Biochemist: The target is a catechol 2,3-dioxygenase-like lactoylglutathione lyase family enzyme from Bacillales: MSHSLFNGIHYIRIPVVNLSESVSWYSECLQFTLKFNRGDLAVLSLEEGPLFVLVEADENSRGHFFKNGEPEFSVGLTTSNINRLYNYLVDQDVKVEPIQEDEGHQFFHFYDPNGNKLQVHN

The starting design is an 82-residue minibinder: SEMEEIQAAIKQLQDFIEEWTAELAELQAKYAQAKAELTGSEESKEKAEKLRRQVNMTIQVLRYLYLLLGQERKKAAAVAAQ

Here is the predicted structure of the unmutated complex.
Amino acid sequence: MSHSLFNGIHYIRIPVVNLSESVSWYSECLQFTLKFNRGDLAVLSLEEGPLFVLVEADENSRGHFFKNGEPEFSVGLTTSNINRLYNYLVDQDVKVEPIQEDEGHQFFHFYDPNGNKLQVHN
Amino acid sequence: SEMEEIQAAIKQLQDFIEEWTAELAELQAKYAQAKAELTGSEESKEKAEKLRRQVNMTIQVLRYLYLLLGQERKKAAAVAAQ
Repeated sequence: MSHSLFNGIHYIRIPVVNLSESVSWYSECLQFTLKFNRGDLAVLSLEEGPLFVLVEADENSRGHFFKNGEPEFSVGLTTSNINRLYNYLVDQDVKVEPIQEDEGHQFFHFYDPNGNKLQVHN
Repeated sequence: SEMEEIQAAIKQLQDFIEEWTAELAELQAKYAQAKAELTGSEESKEKAEKLRRQVNMTIQVLRYLYLLLGQERKKAAAVAAQ
């Protein structure tokens, strides 16, 4: 098939409680690149993938869902060195869960300052 | 006022669009130069590929800015109709 119905995922939006704190955390701690900050939302990116939009929202908003009463990530990230990343995030006092292994891949979950659950894998 | 806030937001977005349009032009020129300088070496290919990604990302930023501008203009039209 030489054509697709869609060209790609343009952006994803993540709710945050305090935009300036979240922008600082994602850009300084996780080293996302800030593109612009409008005051009520900010657009960040990695080198590739969709724009990562932080939106100031009600405190009960979440950038993840629940399954059987437990939080489950909506966003998965990749890294080339998962052990180095894990140690770095621990050193930054980021809330992390232990590294796990599944079918030859390693992954772990971590949380942003708003309590949004994210996954990263190699 | 609500209209003054909307007009301020429009101005801010227009300023961002101007800034990012200039950035896109600069990156497109750098990308064109990197393509003209391709030699088949991995270094020259990586330079061109990195610039291509930067051009694409900047285009996506501009597309989002225009989407936001359109939203503010719709809000302004709605307020003016009250």

Where do they meet?

Structural biologist: Two binder helices lie across the target's strands and neighbouring loops. The target offers a largely hydrophobic patch of Tyr11, Phe36, Leu41, Val43, Leu51 and Val53, bordered by His10, Lys35, Arg38, Ser45, Glu47 and Glu48. All the structures and binding outcomes we discuss are computed, not measured.

Biochemist: Binder Lys50 only grazes target Glu47. Is K50S favourable or unfavourable for binding?

Structural biologist: Neither; it looks neutral in the prediction. Ser50 makes no lasting target contact, so the lysine probably contributes little. The starting design remains the template, meaning the best design so far, which each trial builds on and is compared with.

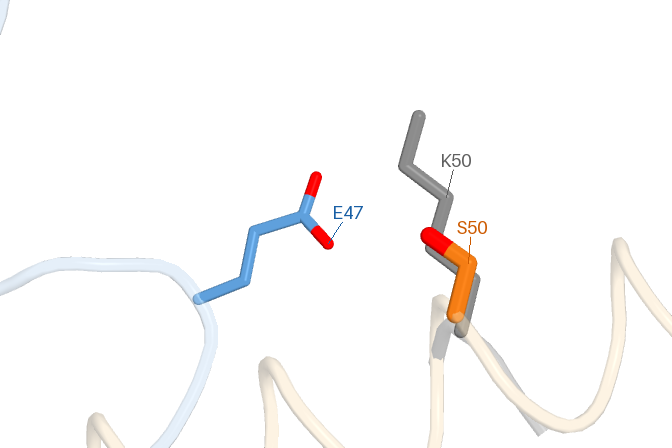
K50S near target Glu47, with the old side chain gray, the new one orange and target residues blue. Each close-up shows one of several predicted models, with close polar atoms joined by dashes; the description keeps to bonds found in a majority of the models.

Biochemist: Binder Trp20 rests against target Lys35. Is binding gained or reduced with W20F?

Structural biologist: Gained, by prediction, and W20F enters the template. Phe20 reaches both Lys35 and Phe36 of the target, although binder Phe16 loses target Asn37. The smaller ring may fit this edge of the patch more easily.

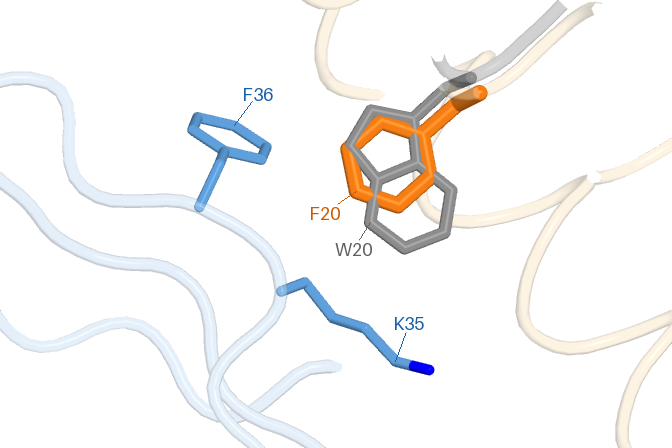
W20F with target Lys35 and Phe36.

Biochemist: Binder Gln60 touches target His10 and Leu51, with a backbone hydrogen bond to His10, while binder Val61 meets target Lys35 and Phe36. How does binding shift, if at all, with Q60N/V61R?

Structural biologist: Predicted binding shifts sharply downward. No reliable bound arrangement emerges, so I cannot describe new contacts. A long, charged arginine may be hard to accommodate in the valine's place, but the two mutations are not separated here.

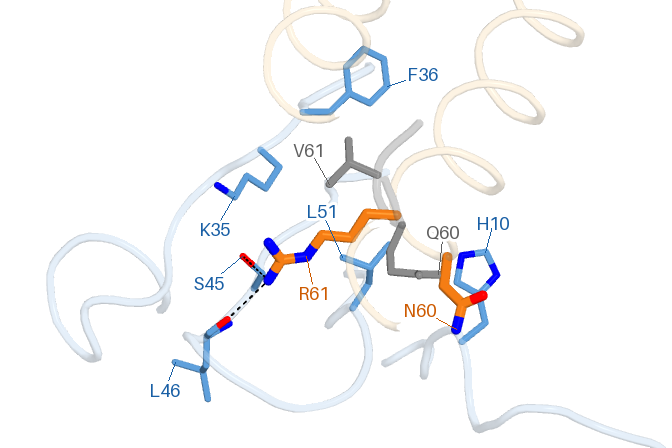
Q60N/V61R with target His10, Lys35, Phe36 and Leu51.

Biochemist: Binder Leu13 brushes target Arg38, and binder Glu72 forms a salt bridge with it. Would L13I/E72D be worth keeping?

Structural biologist: Not especially; modelled binding barely changes, and the template stays. Ile13 settles against that arginine and Asp72 retains the salt bridge, suggesting that either acid can serve.

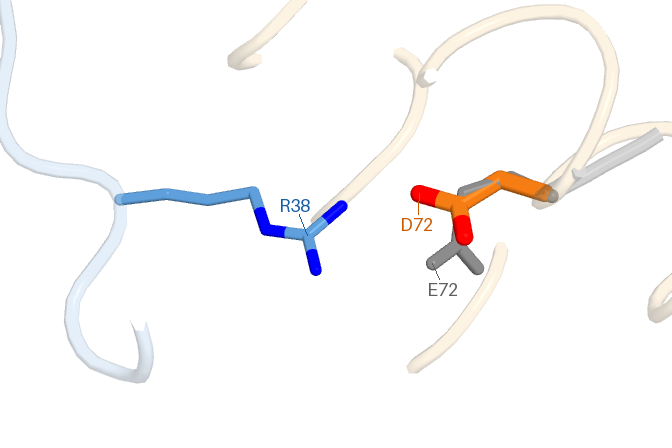
E72D beside target Arg38.

Biochemist: Binder Phe16 and Val61 both contact target Phe36, and the valine also meets target Lys35. Is F16E/V61F favourable or unfavourable?

Structural biologist: Strongly unfavourable, as predicted. Both new residues keep those contacts, and Phe61 adds target Val43, but binder Phe20 loses target Lys35 and Phe36. The bulky ring may displace its neighbours, and glutamate is probably a poor partner for an aromatic surface.

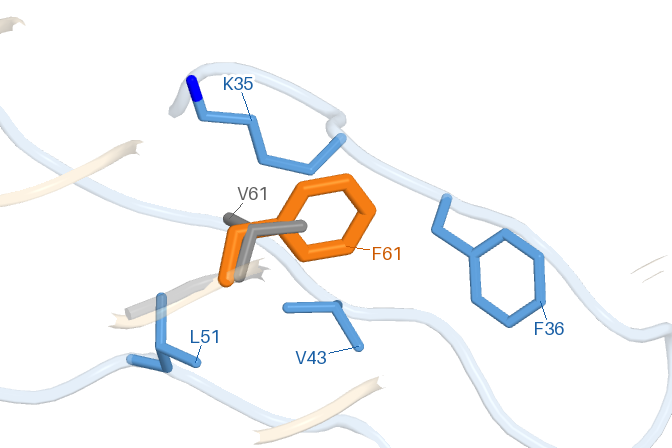
V61F with target Lys35, Phe36, Val43 and Leu51.

Biochemist: Take that valine alone, against target Lys35 and Phe36. Is binding gained or reduced with V61M?

Structural biologist: Greatly reduced, in the prediction. Met61 keeps both partners and reaches target Val43 and Leu51 as well. Touching more residues need not mean fitting better: this position seems to need a compact side chain so that the helix can sit close.

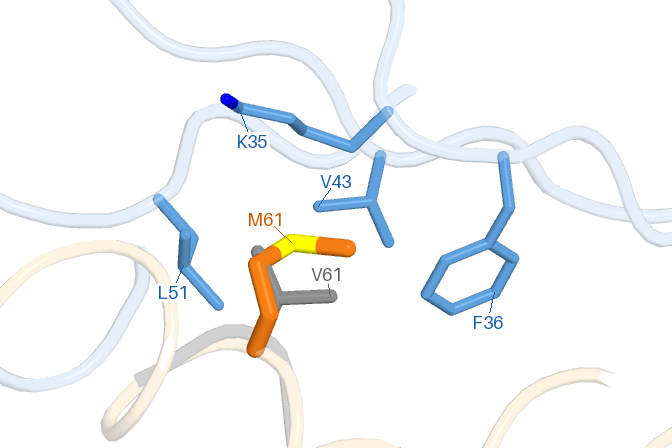
V61M with target Lys35, Phe36, Val43 and Leu51.

Biochemist: Binder Phe20 lies against target Lys35 and Phe36, and binder Leu68 against target Phe36, Arg38 and Leu41. Can you tell me how binding shifts with F20Q/L68D?

Structural biologist: It is predicted to shift downward. Gln20 hardly reaches target Lys35, while Asp68 forms a salt bridge with target Arg38 but gives up Phe36 and Leu41. The new charge pair apparently cannot repay the hydrophobic packing lost at the two positions.

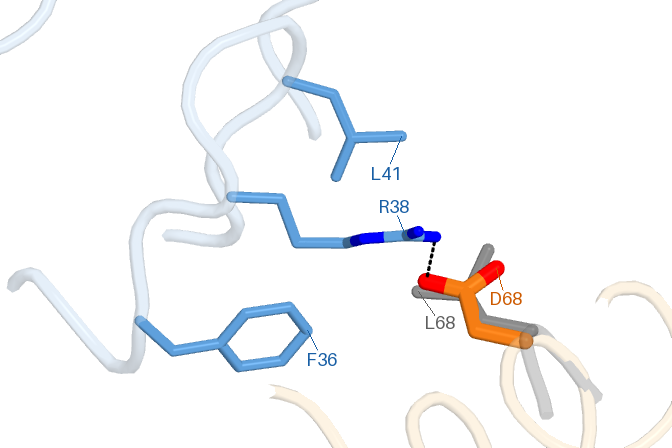
L68D with target Phe36, Arg38 and Leu41.

Biochemist: Binder Gln60 contacts target His10 and Leu51, and binder Leu67 skims target His10 and Tyr11. Would Q60A/L67R be worth adopting?

Structural biologist: No, computed binding declines. Ala60 keeps the backbone hydrogen bond and the Leu51 contact but no longer packs against His10. Arg67 hydrogen-bonds to target Tyr11. Losing the glutamine's packing may be the cost, though the arginine could also contribute.

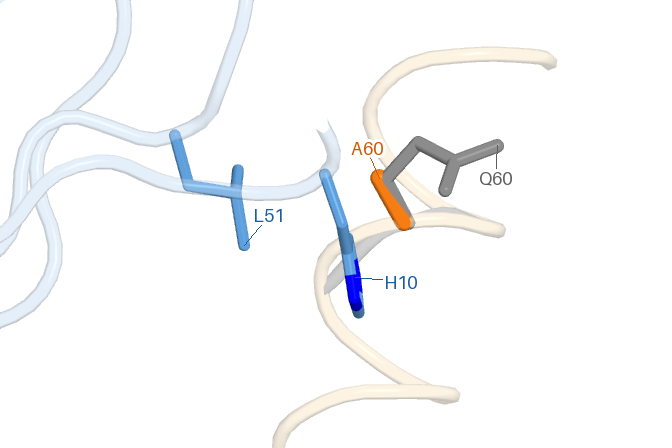
Q60A with target His10 and Leu51.

Biochemist: Binder Tyr64 nestles among target His10, Tyr11, Val43, Leu51 and Val53. Is Y64R favourable or unfavourable?

Structural biologist: Highly unfavourable in the model, which finds no dependable placement for the binder. The ring covers the heart of the hydrophobic patch, where a flexible, charged side chain would probably pack poorly and be costly to bury.

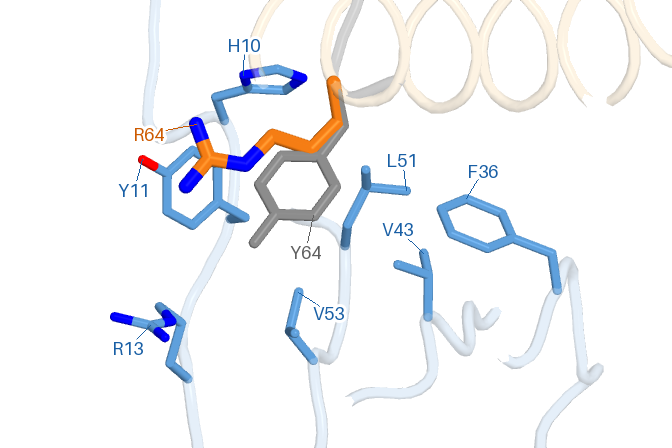
Y64R laid onto the template's pose, with target His10, Tyr11, Val43, Leu51 and Val53.

Biochemist: Binder Phe16 touches target Phe36, and binder Met57 touches target Ser45 and Glu48. Is binding gained or reduced with F16W/M57I?

Structural biologist: A gain is predicted, and both mutations join the template. Trp16 spans target Phe36, Asn37 and Arg38, while Ile57 meets target Ser45 and Glu47. Binder Phe20 loses target Phe36, and binder Arg63 eases off target His10. The broader indole may cover this edge better, but either mutation could supply the gain.

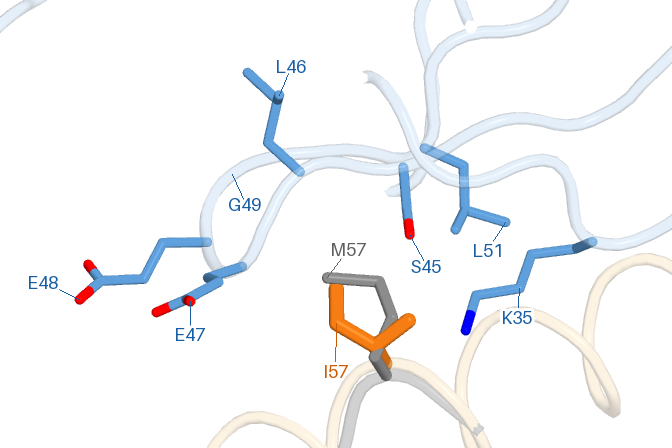
M57I with target Ser45, Glu47 and Glu48.

Biochemist: Binder Tyr64 fills the central patch, while binder Leu67 only just reaches target Tyr11. How does binding shift, if at all, with Y64P/L67R?

Structural biologist: Steeply downward, by prediction. Pro64 merely grazes target His10 and Leu51, Arg67 makes little contact, and binder Ile57 and Leu68 lose target Ser45 and Leu41, respectively. Proline removes the aromatic ring and, lacking a backbone amide hydrogen, probably distorts the helix too.

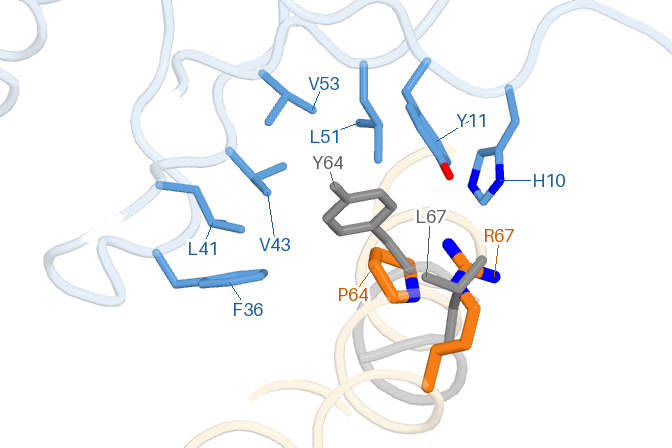
Y64P/L67R with target His10, Tyr11, Val43 and Leu51.

Biochemist: Next to that same tyrosine, binder Leu65 leans on target Phe36. Would Y64F/L65A be worth keeping?

Structural biologist: Not especially; predicted binding is about the same, so neither is carried forward. Phe64 keeps all the tyrosine's partners, Ala65 still touches target Phe36, and binder Phe20 regains it. The hydroxyl and the leucine's bulk both look dispensable, unless their effects cancel.

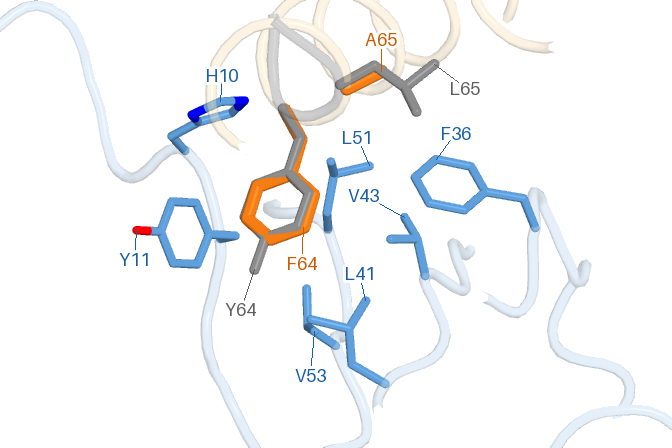
Y64F/L65A with target Tyr11, Phe36, Val43 and Leu51.

Biochemist: Binder Phe20 contacts target Lys35, and binder Ile57 contacts target Ser45 and Glu47. Is F20Y/I57R favourable or unfavourable?

Structural biologist: Unfavourable, as modelled. Tyr20 hydrogen-bonds to the target backbone at Lys35, and Arg57 does so at Leu46, Glu47 and Gly49, but binder Gln60 loses a hydrogen bond to target His10. The new bonds may not repay stripping water from polar groups, and Arg57 also lies against the target's positive Lys35.

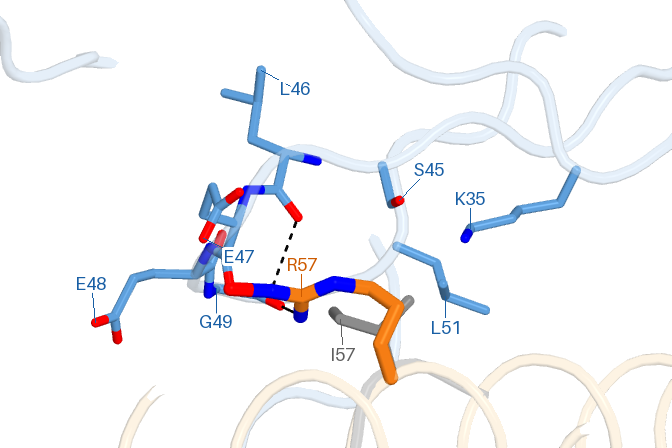
I57R with target Lys35 and Ser45 through Gly49.

Biochemist: Binder Val61 sits against target Lys35 and Phe36, and binder Arg63 lightly touches target His10. Is binding gained or reduced with V61I/R63Y?

Structural biologist: Reduced, according to the prediction. Ile61 keeps the valine's partners and Tyr63 rests on His10, but binder Ile57 loses target Ser45 and binder Gln60 loses a hydrogen bond to His10. Extra bulk at either position may nudge the helix out of place.

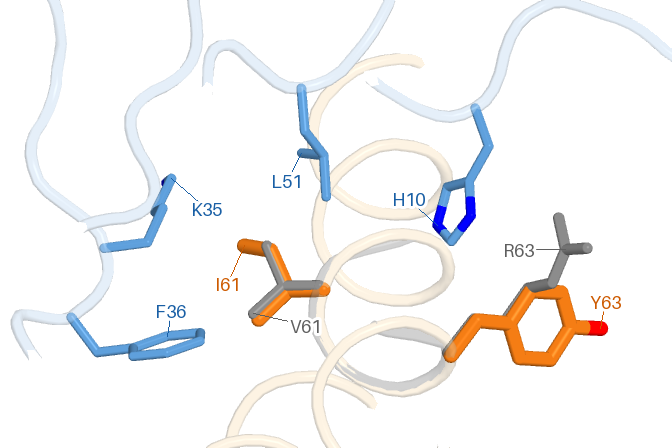
V61I/R63Y with target His10, Lys35, Phe36 and Leu51.

Biochemist: With binder Val61 on that same pair and Tyr64 on the central patch, how does binding shift with V61T/Y64F?

Structural biologist: Computed binding hardly shifts, and the template stays. Both new residues preserve the old contacts. Threonine is close to valine in size and branching, which supports the idea that shape matters at binder position 61.

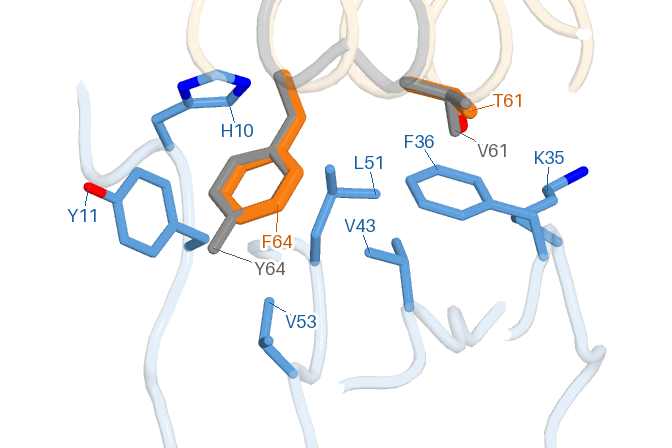
V61T/Y64F with target Tyr11, Lys35, Phe36 and Leu51.

Biochemist: Binder Tyr64 has its usual partners in the patch, whereas binder Arg73 has no stable target contact. Would Y64F/R73F be worth adopting?

Structural biologist: Yes, predicted binding improves, and both enter the template. Phe64 adds target Phe36 to its contacts, while Phe73 stays clear of the target. The contacts do not fully explain this, since the other pairs containing Y64F look neutral and R73F is not tried alone.

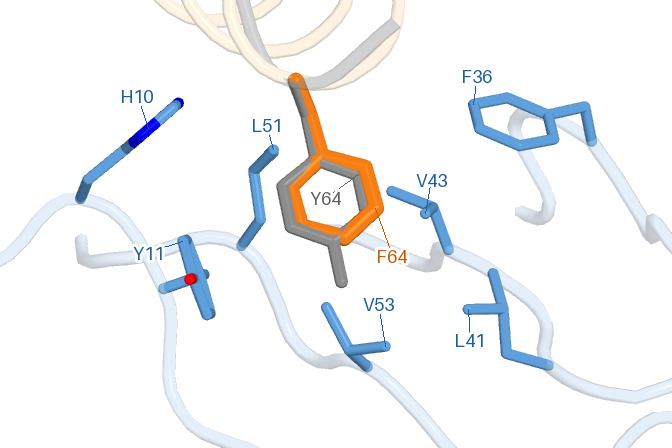
Y64F with target His10, Tyr11, Phe36, Val43, Leu51 and Val53.

Biochemist: Binder Trp16 covers target Phe36, Asn37 and Arg38, and binder Ile57 touches target Ser45. Is W16L/I57E favourable or unfavourable?

Structural biologist: Unfavourable in the prediction. Glu57 gains a salt bridge to target Lys35 and a hydrogen bond to Ser45, but Leu16 retains only Phe36. Binder Phe64 also loses target His10, and binder Arg52 its salt bridge with target Glu48. Those losses plausibly outweigh the polar gains.

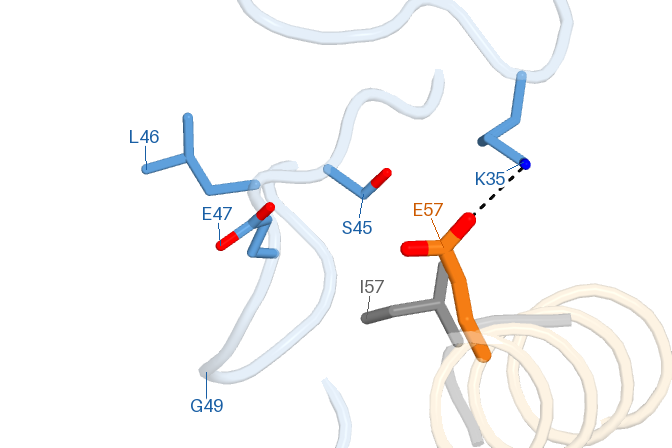
I57E with target Lys35 and Ser45.

Biochemist: Which design ranks highest overall?

Structural biologist: The one carrying F16W/W20F/M57I/Y64F/R73F. It is predicted to bind far better than the start, with a confidently modelled interface: SEMEEIQAAIKQLQDWIEEFTAELAELQAKYAQAKAELTGSEESKEKAEKLRRQVNITIQVLRFLYLLLGQEFKKAAAVAAQ

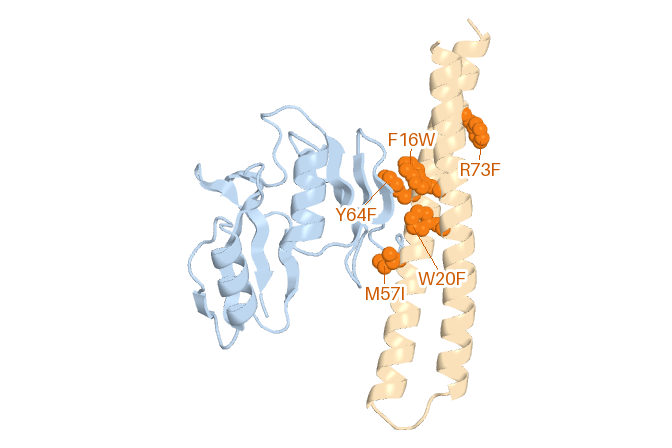
The final complex, with the target pale blue, the binder pale orange and side chains that differ from the start as orange spheres.

Biochemist: What does this target want from a binder?

Structural biologist: The predictions favour an aromatic ring at binder position 64, over target Tyr11, Val43, Leu51 and Val53, and a compact, branched residue at 61, against target Lys35 and Phe36. On the binder's first helix, they favour phenylalanine at 20 and a large aromatic at 16. The best design also has binder Ile57 by target Ser45, Gln60 by target His10 and Leu68 by target Phe36, although the evidence for these, as for position 16, comes from paired mutations.

The predictions argue against arginine or proline at binder position 64, larger side chains at 61, and trading hydrophobic packing for salt bridges or hydrogen bonds around the rim.